# Substitutions in a minibinder against a 16S rRNA methyltransferase

A helical arginine of the target, held between two acidic binder side chains, marked this site on the 16S rRNA methyltransferase of a Bacillota bacterium. All structures and binding effects here were computed, not measured.

Target sequence: MRDGSELIFETDAGVFSKGRVDRGTRELIKAIRLEDGESFLDLGCGWGPVGITMAVSCPRSEVWMVDVNERACELARANARANGADRAVVVCGDGLLAVDGRKFDVIATNPPIRAGKSVVYRLVEEARDHLKPGGRFYAVARTKQGAGSLRTFIRETFGNADEPEIGGGYRVIRAVR

Starting binder, 63 residues: EEEEFEEEEEDEDGDVTVTEASITSEDRVNYFEDTFFSDGRYVIRVFRGDLAAFRRWLRRRRR

In silico complex, binder last:
């Protein structure tokens, strides 16, 4: 890992306002541990803050970033170039189907809680199936918006769960395959 | 054995900076700072390493 880094991102300008930023991204970045030689998937990468930070912070890792939204993928690719992380692979596609046939050491997601429990829970199960043995899954959720039930489901799915970061009204849930 | 620090500040332009840091008794530093700018930019500054390297990194970040 480099001594230190500064990263600059363009977000979706005009929708970015004080107090409306999803601070779950910050807690997720703080929680993730990625080692040299490992593969990482940013599932639902948005404009790229998680995946790009991992690529810059762990230069010998393999980084994949997936989002279904074409504008988000365009922003993520531009942000990757701006931060010297253009080795990160950005795929515009439908969740884990976009990387089918691949397995990862680490998968991280800020899942679409508003899409409902069935969508989020299926995402958790599919993420488990795309992890290498001993691989780690990280998900972030608001404490007041179902983080407890998400943790329970993650624990049932993986057989374990802990919370490496809690802050700003968010909880990061980690599990090991 | 770990000291932790967290601060959130809003400046005159409405830009919000959150700084979080920890240092262990063995002088290992974890530092995370982000700023959400009112113009739509997001800046992250991160450091993990020893205290001497952290002090050098802080000095380099001053234009």
């Amino acid at each position: 890992m480099r001594d230190g880094s500064e990263l600059i991102f363009e977000t979706d300008a005009g929708v970015f306002s004080k107090g409306r930023v999803d601070r779950g991204t910050r807690e997720l970045i703080k929680a993730i541990r990625l080692e040299d030689g490992e593969s990482f998937l940013d599932l639902g990468c948005g404009w790229g803050p998680v995946g790009i930070t991992m690529a810059v912070s762990c230069p010998r890792s393999e980084v994949w970033m997936v989002d279904v939204n074409e504008r988000a993928c365009e922003l993520a690719r531009a942000n990757a170039r701006a931060n010297g992380a253009d080795r990160a692979v950005v795929v515009c596609g439908d969740g884990l189907l976009a990387v089918d046939g691949r397995k990862f050491d680490v998968i991280a997601t800020n899942p679409p809680i508003r899409a409902g429990k069935s969508v989020v829970y299926r995402l958790v199960e599919e993420a488990r199936d795309h992890l290498k043995p001993g691989g780690r899954f990280y998900a972030v959720a608001r404490t007041k918006q179902g983080a407890g039930s998400l943790r329970t489901f993650i624990r049932e799915t993986f057989g374990n769960a802990d919370e490496p970061e809690i802050g700003g009204g968010y909880r990061v849930i980690r599990a090991v395959r | 054995e770990e000291e932790e620090f967290e601060e959130e500040e809003e400046d005159e332009d409405g830009d919000v900076t959150v700084t979080e840091a920890s240092i262990t008794s063995e002088d290992r530093v974890n530092y995370f700072e982000d700023t959400f700018f009112s113009d739509g930019r997001y800046v992250i500054r991160v450091f993990r390493g020893d205290l001497a390297a952290f002090r050098r990194w802080l000095r380099r970040r001053r234009r």

That arginine, target R26, formed salt bridges with binder E20 and D34. Nearby, the binder's fourth strand paired with the target backbone from S5 to T11. Each mutant was made from, and compared with, the current lead, initially the starting binder.

## 1. V43R

Binder V43, on strand 4, rested against target E6 and I8. With arginine there, the mutant underperformed in silico. It had no reliable pose, so contacts could not explain the result.

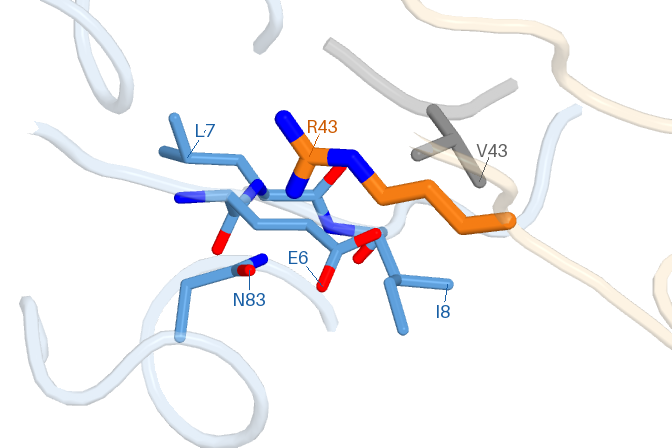
V43R overlaid on the earlier pose, with the old side chain gray, the new one orange, and target E6, L7, I8 and N83 blue. These views use one predicted model apiece and draw its polar contacts as dashes; the text follows the consensus of the predictions, so the two can differ.

## 2. F36D

On strand 3, binder F36 lay against target F16 and V21. Aspartate was expected to enhance affinity, and this mutant became the current lead. D36 touched target R20 and V21 and hydrogen-bonded to the V21 backbone. A small acid probably suited this arginine-bearing loop better than a ring did.

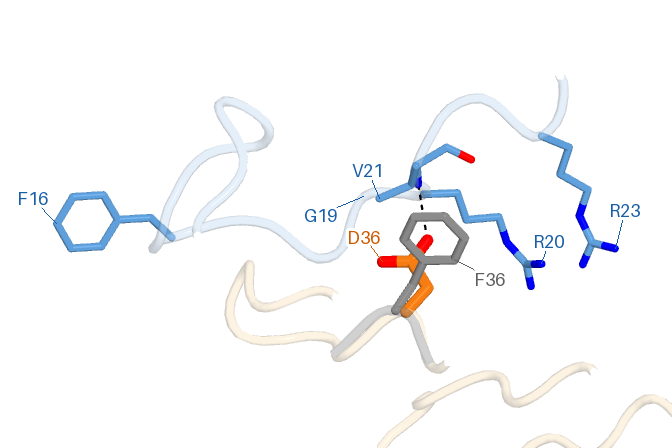
F36D with target F16, G19, R20, V21 and R23.

## 3. D34Q and W57E

Binder D34, on strand 3, paired with target R26, while W57 in the binder's helix touched target G4. The mutant was expected to be a far weaker binder. No dependable pose emerged, and losing either the charge or the large ring could have been responsible.

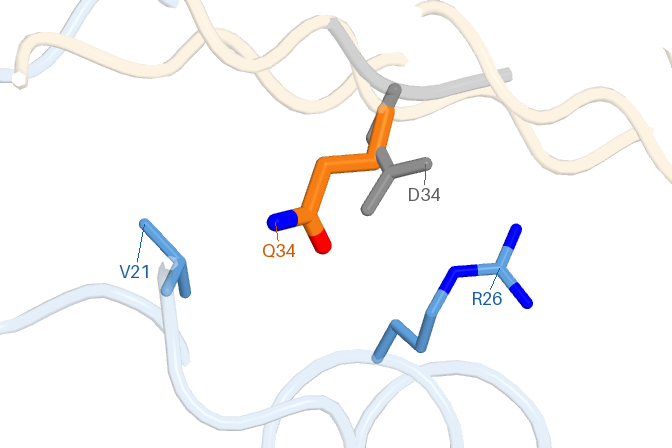
D34Q overlaid on the earlier pose, with target V21 and R26.

## 4. R28E and D36Y

On strand 3, binder R28 had no steady partner, and D36 met target R20 and V21. The modelled interaction got weaker. E28 stayed unengaged, while Y36 touched target F16 and V21 and hydrogen-bonded to the D22 backbone. Binder I44 lost its packing against target L7. The loop again seemed to prefer aspartate, though R28E may have contributed.

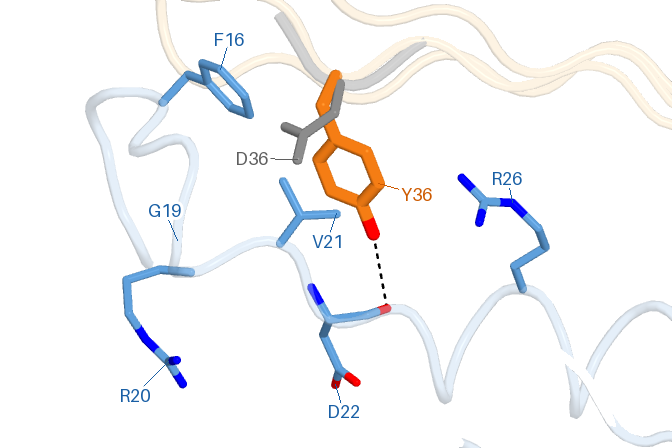
D36Y with target F16, R20, V21 and D22.

## 5. F32G and F47T

Binder F32, on strand 3, covered target R26, I29 and K30, and F47, on strand 4, met target D3 and G4. Together the substitutions were expected to reduce affinity sharply. The binder could not be placed reliably, plausibly because so much packing surface was gone.

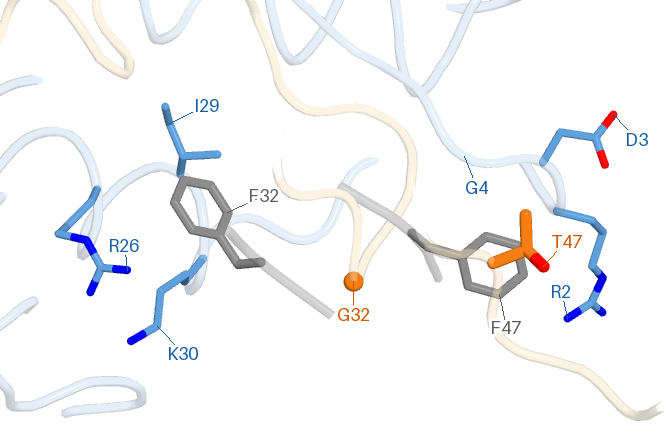
F32G and F47T overlaid on the earlier pose, with target D3, G4, R26, I29 and K30.

## 6. R48Q

Binder R48, on strand 4, hydrogen-bonded to the backbone of target I29, K30 and I32, despite the like charge of target R33 nearby. Glutamine greatly underperformed in silico. Of those bonds Q48 kept only the one to K30, and it touched target M1 and R33 in a shifted pose. Arginine's reach and multiple donors likely anchored the end of the target helix.

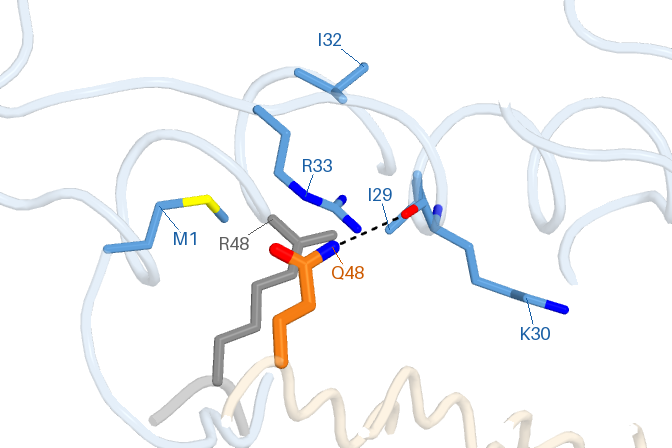
R48Q with target M1, I29, K30, I32 and R33.

## 7. I44N and V46I

On strand 4, binder I44 paired with the backbone of target L7 and nestled against L7 and F9; binder V46 paired with target S5. The modelled interaction got much weaker. No trustworthy pose remained. A polar amide among hydrophobic side chains was a possible cause, though this pair did not isolate it.

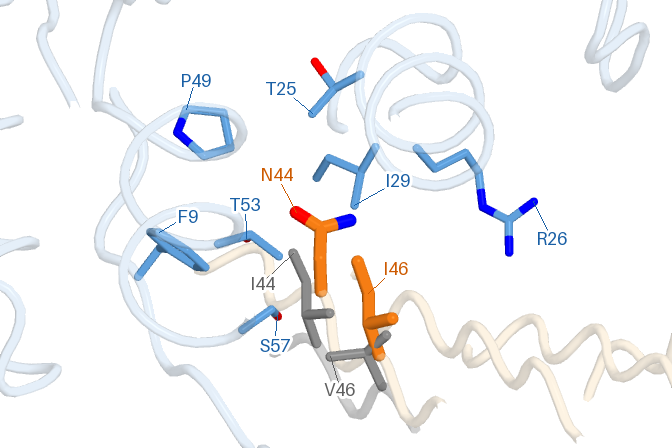
I44N and V46I overlaid on the earlier pose, with target F9, I29, T53 and S57.

## 8. D34F

This substitution replaced the binder aspartate paired with target R26. The mutant was expected to be a weaker binder. F34 leaned on target R26 and I29, the pose moved, and binder F32 lost contact with R26. Hydrophobic packing apparently could not replace the salt bridge.

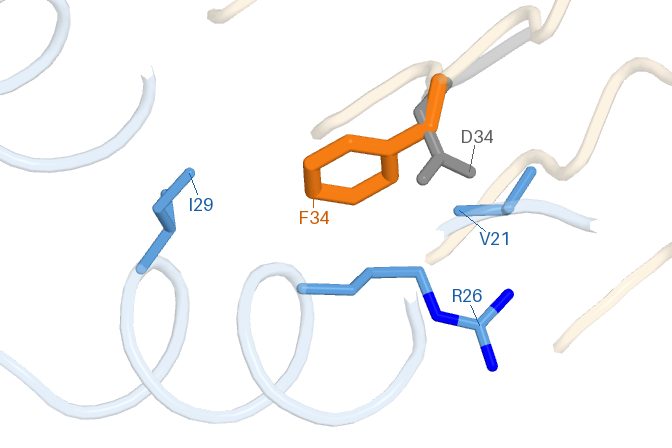
D34F with target V21, R26 and I29.

## 9. G40H and V46T

Binder G40 and V46 made strand 4 backbone hydrogen bonds with target T11 and S5, respectively. The pair was expected to reduce affinity greatly. With the pose uncertain, crowding at position 40 and added polarity at 46 both remained possible explanations.

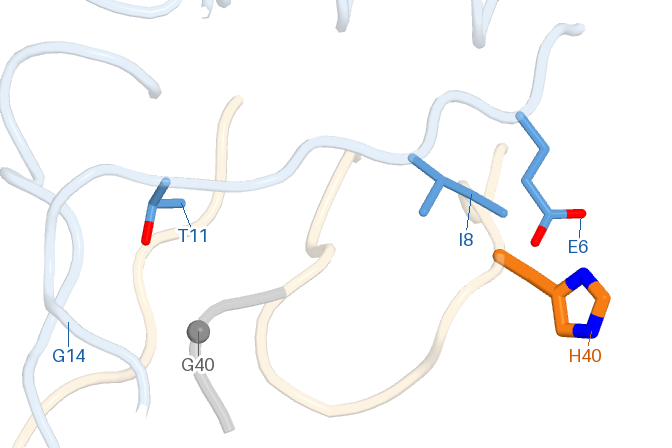
G40H overlaid on the earlier pose, with target E6, I8, T11 and G14.

## 10. F32R

Binder F32, lying across target R26, I29 and K30, was now changed alone. Arginine underperformed in silico by a wide margin. No convincing pose was found, perhaps because a positive charge faced two basic target residues.

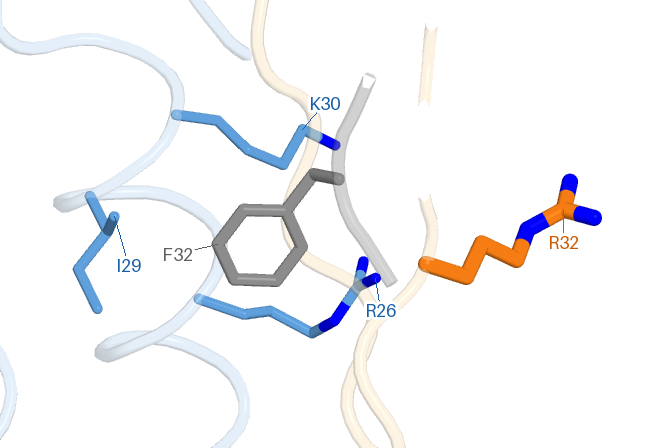
F32R overlaid on the earlier pose, with target R26, I29 and K30.

## 11. E6Y and R61I

In the current lead, neither binder E6 on strand 1 nor R61 in the helix touched the target steadily. The mutant was expected to be a stronger binder, and both substitutions were kept. Y6 only grazed target R23, I61 had no lasting partner, and binder V43 lost contact with target E6. These contacts did not explain the gain.

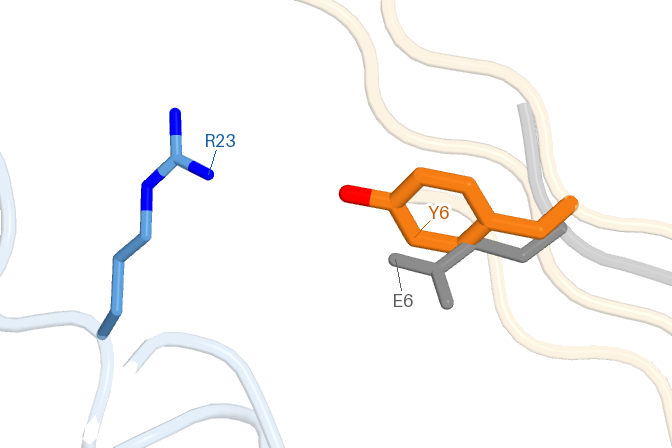
E6Y with target R23.

## 12. F32Y

This substitution added a hydroxyl to the binder ring covering target R26, I29 and K30. The modelled interaction became far weaker. Y32 kept those neighbors and binder V46 reached target T53, but binder E20 lost its salt bridge to target R26, and binder G14 and D36 lost hydrogen bonds to target R20 and V21. Accommodating the hydroxyl may have strained the interface.

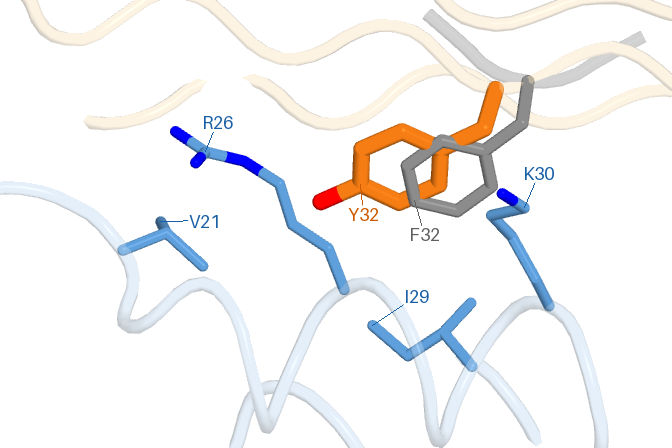
F32Y with target V21, R26, I29 and K30.

## 13. E20N and A53S

Binder E20, on strand 2, bridged target R26 and K30 near the acidic target E27; A53 in the binder's helix had no steady contact. A much weaker binder was expected from this pair. The pose was unresolved, and the lost charge was a plausible but unisolated cause.

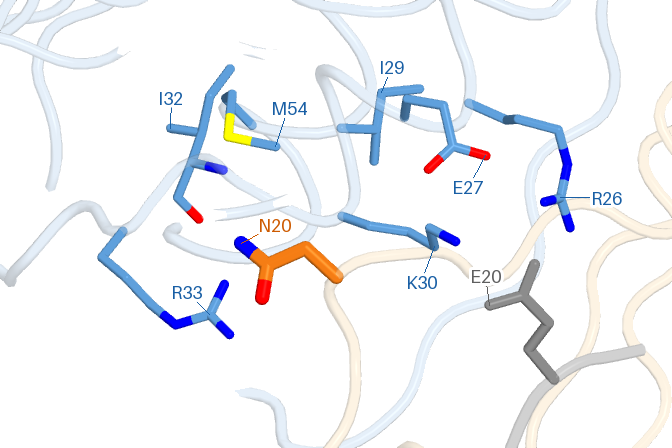
E20N overlaid on the earlier pose, with target R26, E27 and K30.

## 14. I44M and F47M

Binder I44 sat against target L7 and F9, and binder F47 against target D3 and G4. The double methionine mutant underperformed severely in silico. It had no reliable pose. Flexible side chains may have supported the pairing strand less well than branched or aromatic ones.

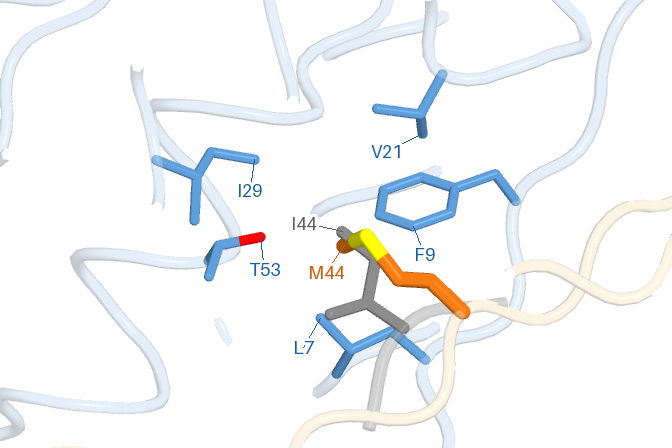
I44M with target L7, F9, V21, I29 and T53.

## 15. N30E and V43R

Binder N30, on strand 3, lacked a steady partner, and V43 now touched only target I8. This mutant outperformed the current lead in silico and replaced it. E30 formed a salt bridge with target R33, and R43 lay along target E6 and I8. Since V43R alone had fared worse, the new bridge was the likelier source of the gain, although the background had also changed.

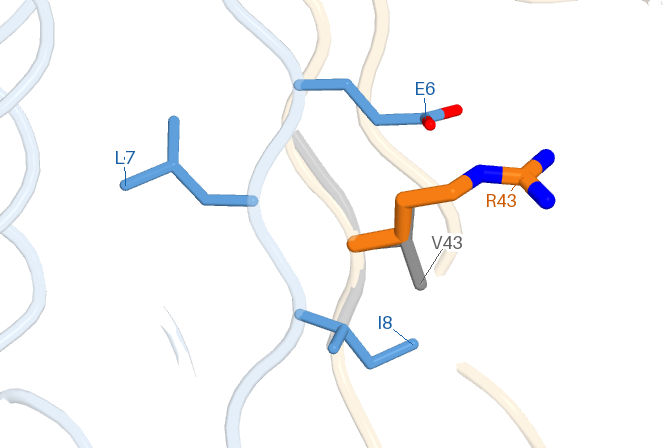
V43R with target E6, L7 and I8.

## 16. I44N

Binder I44, beside target L7 and F9, was this time replaced alone. Asparagine was expected to reduce affinity steeply. N44 kept the backbone pairing and hydrogen-bonded to target T53, but its packing on L7 and F9 disappeared, and binder F32 lost target R26 and I29. A polar bond seemed a poor exchange for hydrophobic contact.

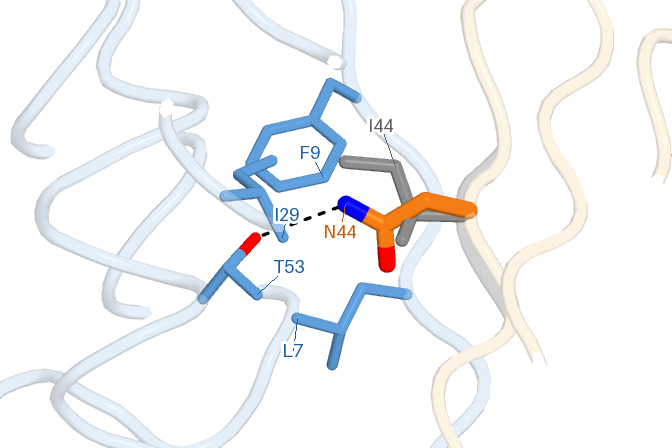
I44N with target L7, F9, I29 and T53.

## 17. E20M and V46M

Binder E20 bridged target R26 and K30, while V46 paired with target S5. With methionine at both, the modelled interaction got weaker. M20 touched the same basic residues without salt bridges, and M46 kept its pairing and reached target I29. The extra packing probably did not repay the lost charge.

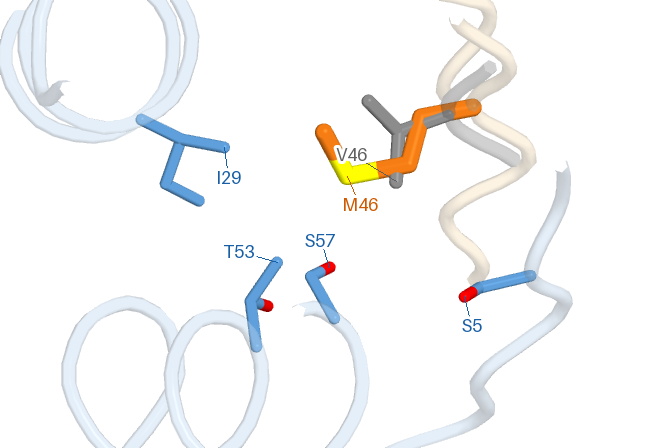
V46M with target S5, I29, T53 and S57.

## 18. Y42L and I44R

Binder Y42, on strand 4, contacted target F9, V21 and W47, and I44 met target L7 and F9. The mutant was expected to be a far weaker binder. Both positions kept those partners, and R44 added hydrogen bonds to target T53 and the P49 backbone. However, binder E8 lost its bridge to target R23, and D36 its bond to target V21. Burying a charge may have been costly, as may losing the ring.

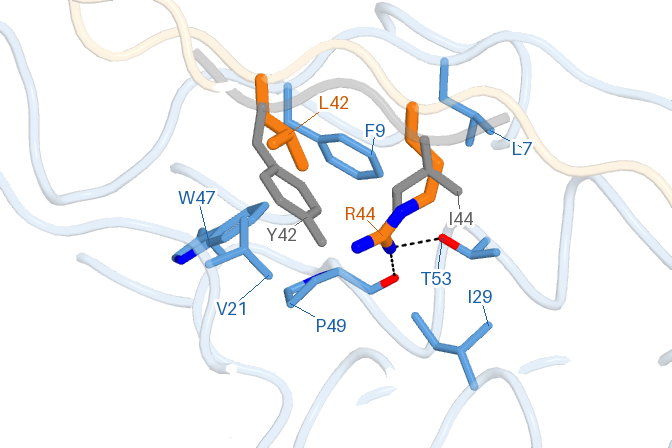
Y42L and I44R with target L7, F9, V21, W47, P49 and T53.

## 19. E20F

Binder E20, the partner of target R26 and K30, was changed on its own. Phenylalanine underperformed in silico. F20 touched only target K30, suggesting that the salt bridges outweighed any repulsion from target E27.

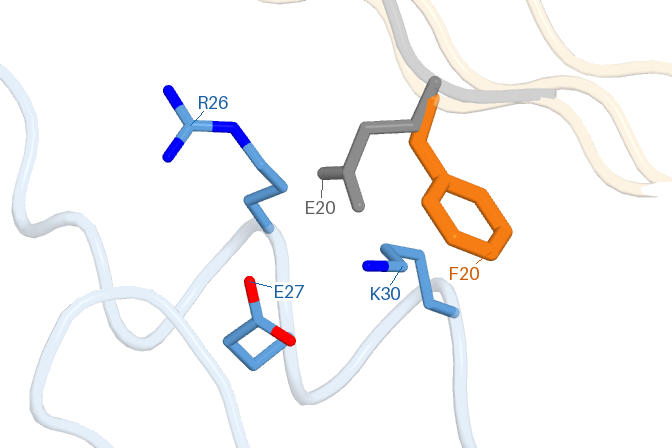
E20F with target R26, E27 and K30.

## The final design

Mutant 15 was the best overall, carrying E6Y, N30E, F36D, V43R and R61I. Its interface was confidently modelled, and it was expected to be a far stronger binder than the starting design.

Final sequence: EEEEFYEEEEDEDGDVTVTEASITSEDRVEYFEDTDFSDGRYRIRVFRGDLAAFRRWLRRIRR

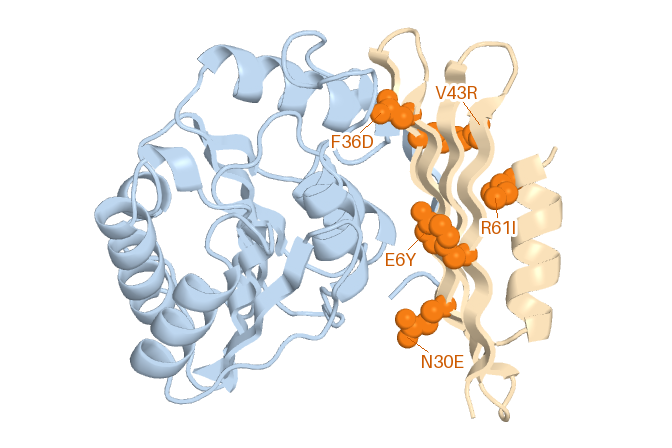
The final complex, with the target pale blue, the binder pale orange and side chains that differ from the start as orange spheres.

## What the target wanted from a binder

The predictions favored a binder strand, positions 40 to 48, paired with the target backbone, with hydrophobic I44 against target L7 and F9 and the long, hydrogen-bonding R48 reaching the backbone of target K30. Against the target helix, they favored an unmodified phenylalanine at binder position 32. Around that core they favored acids: binder E20 and D34 at target R26, binder D36 at the target's R20–V21 loop, and probably binder E30 at target R33.

The substitutions to avoid were tyrosine or arginine at binder position 32, asparagine at 44, glutamine at 48, and aromatic rings in place of the acids at 20, 34 and 36. Binder G40, Y42, V46, F47 and W57 were changed only in pairs that underperformed, so keeping them looked prudent, though their individual contributions remained untested.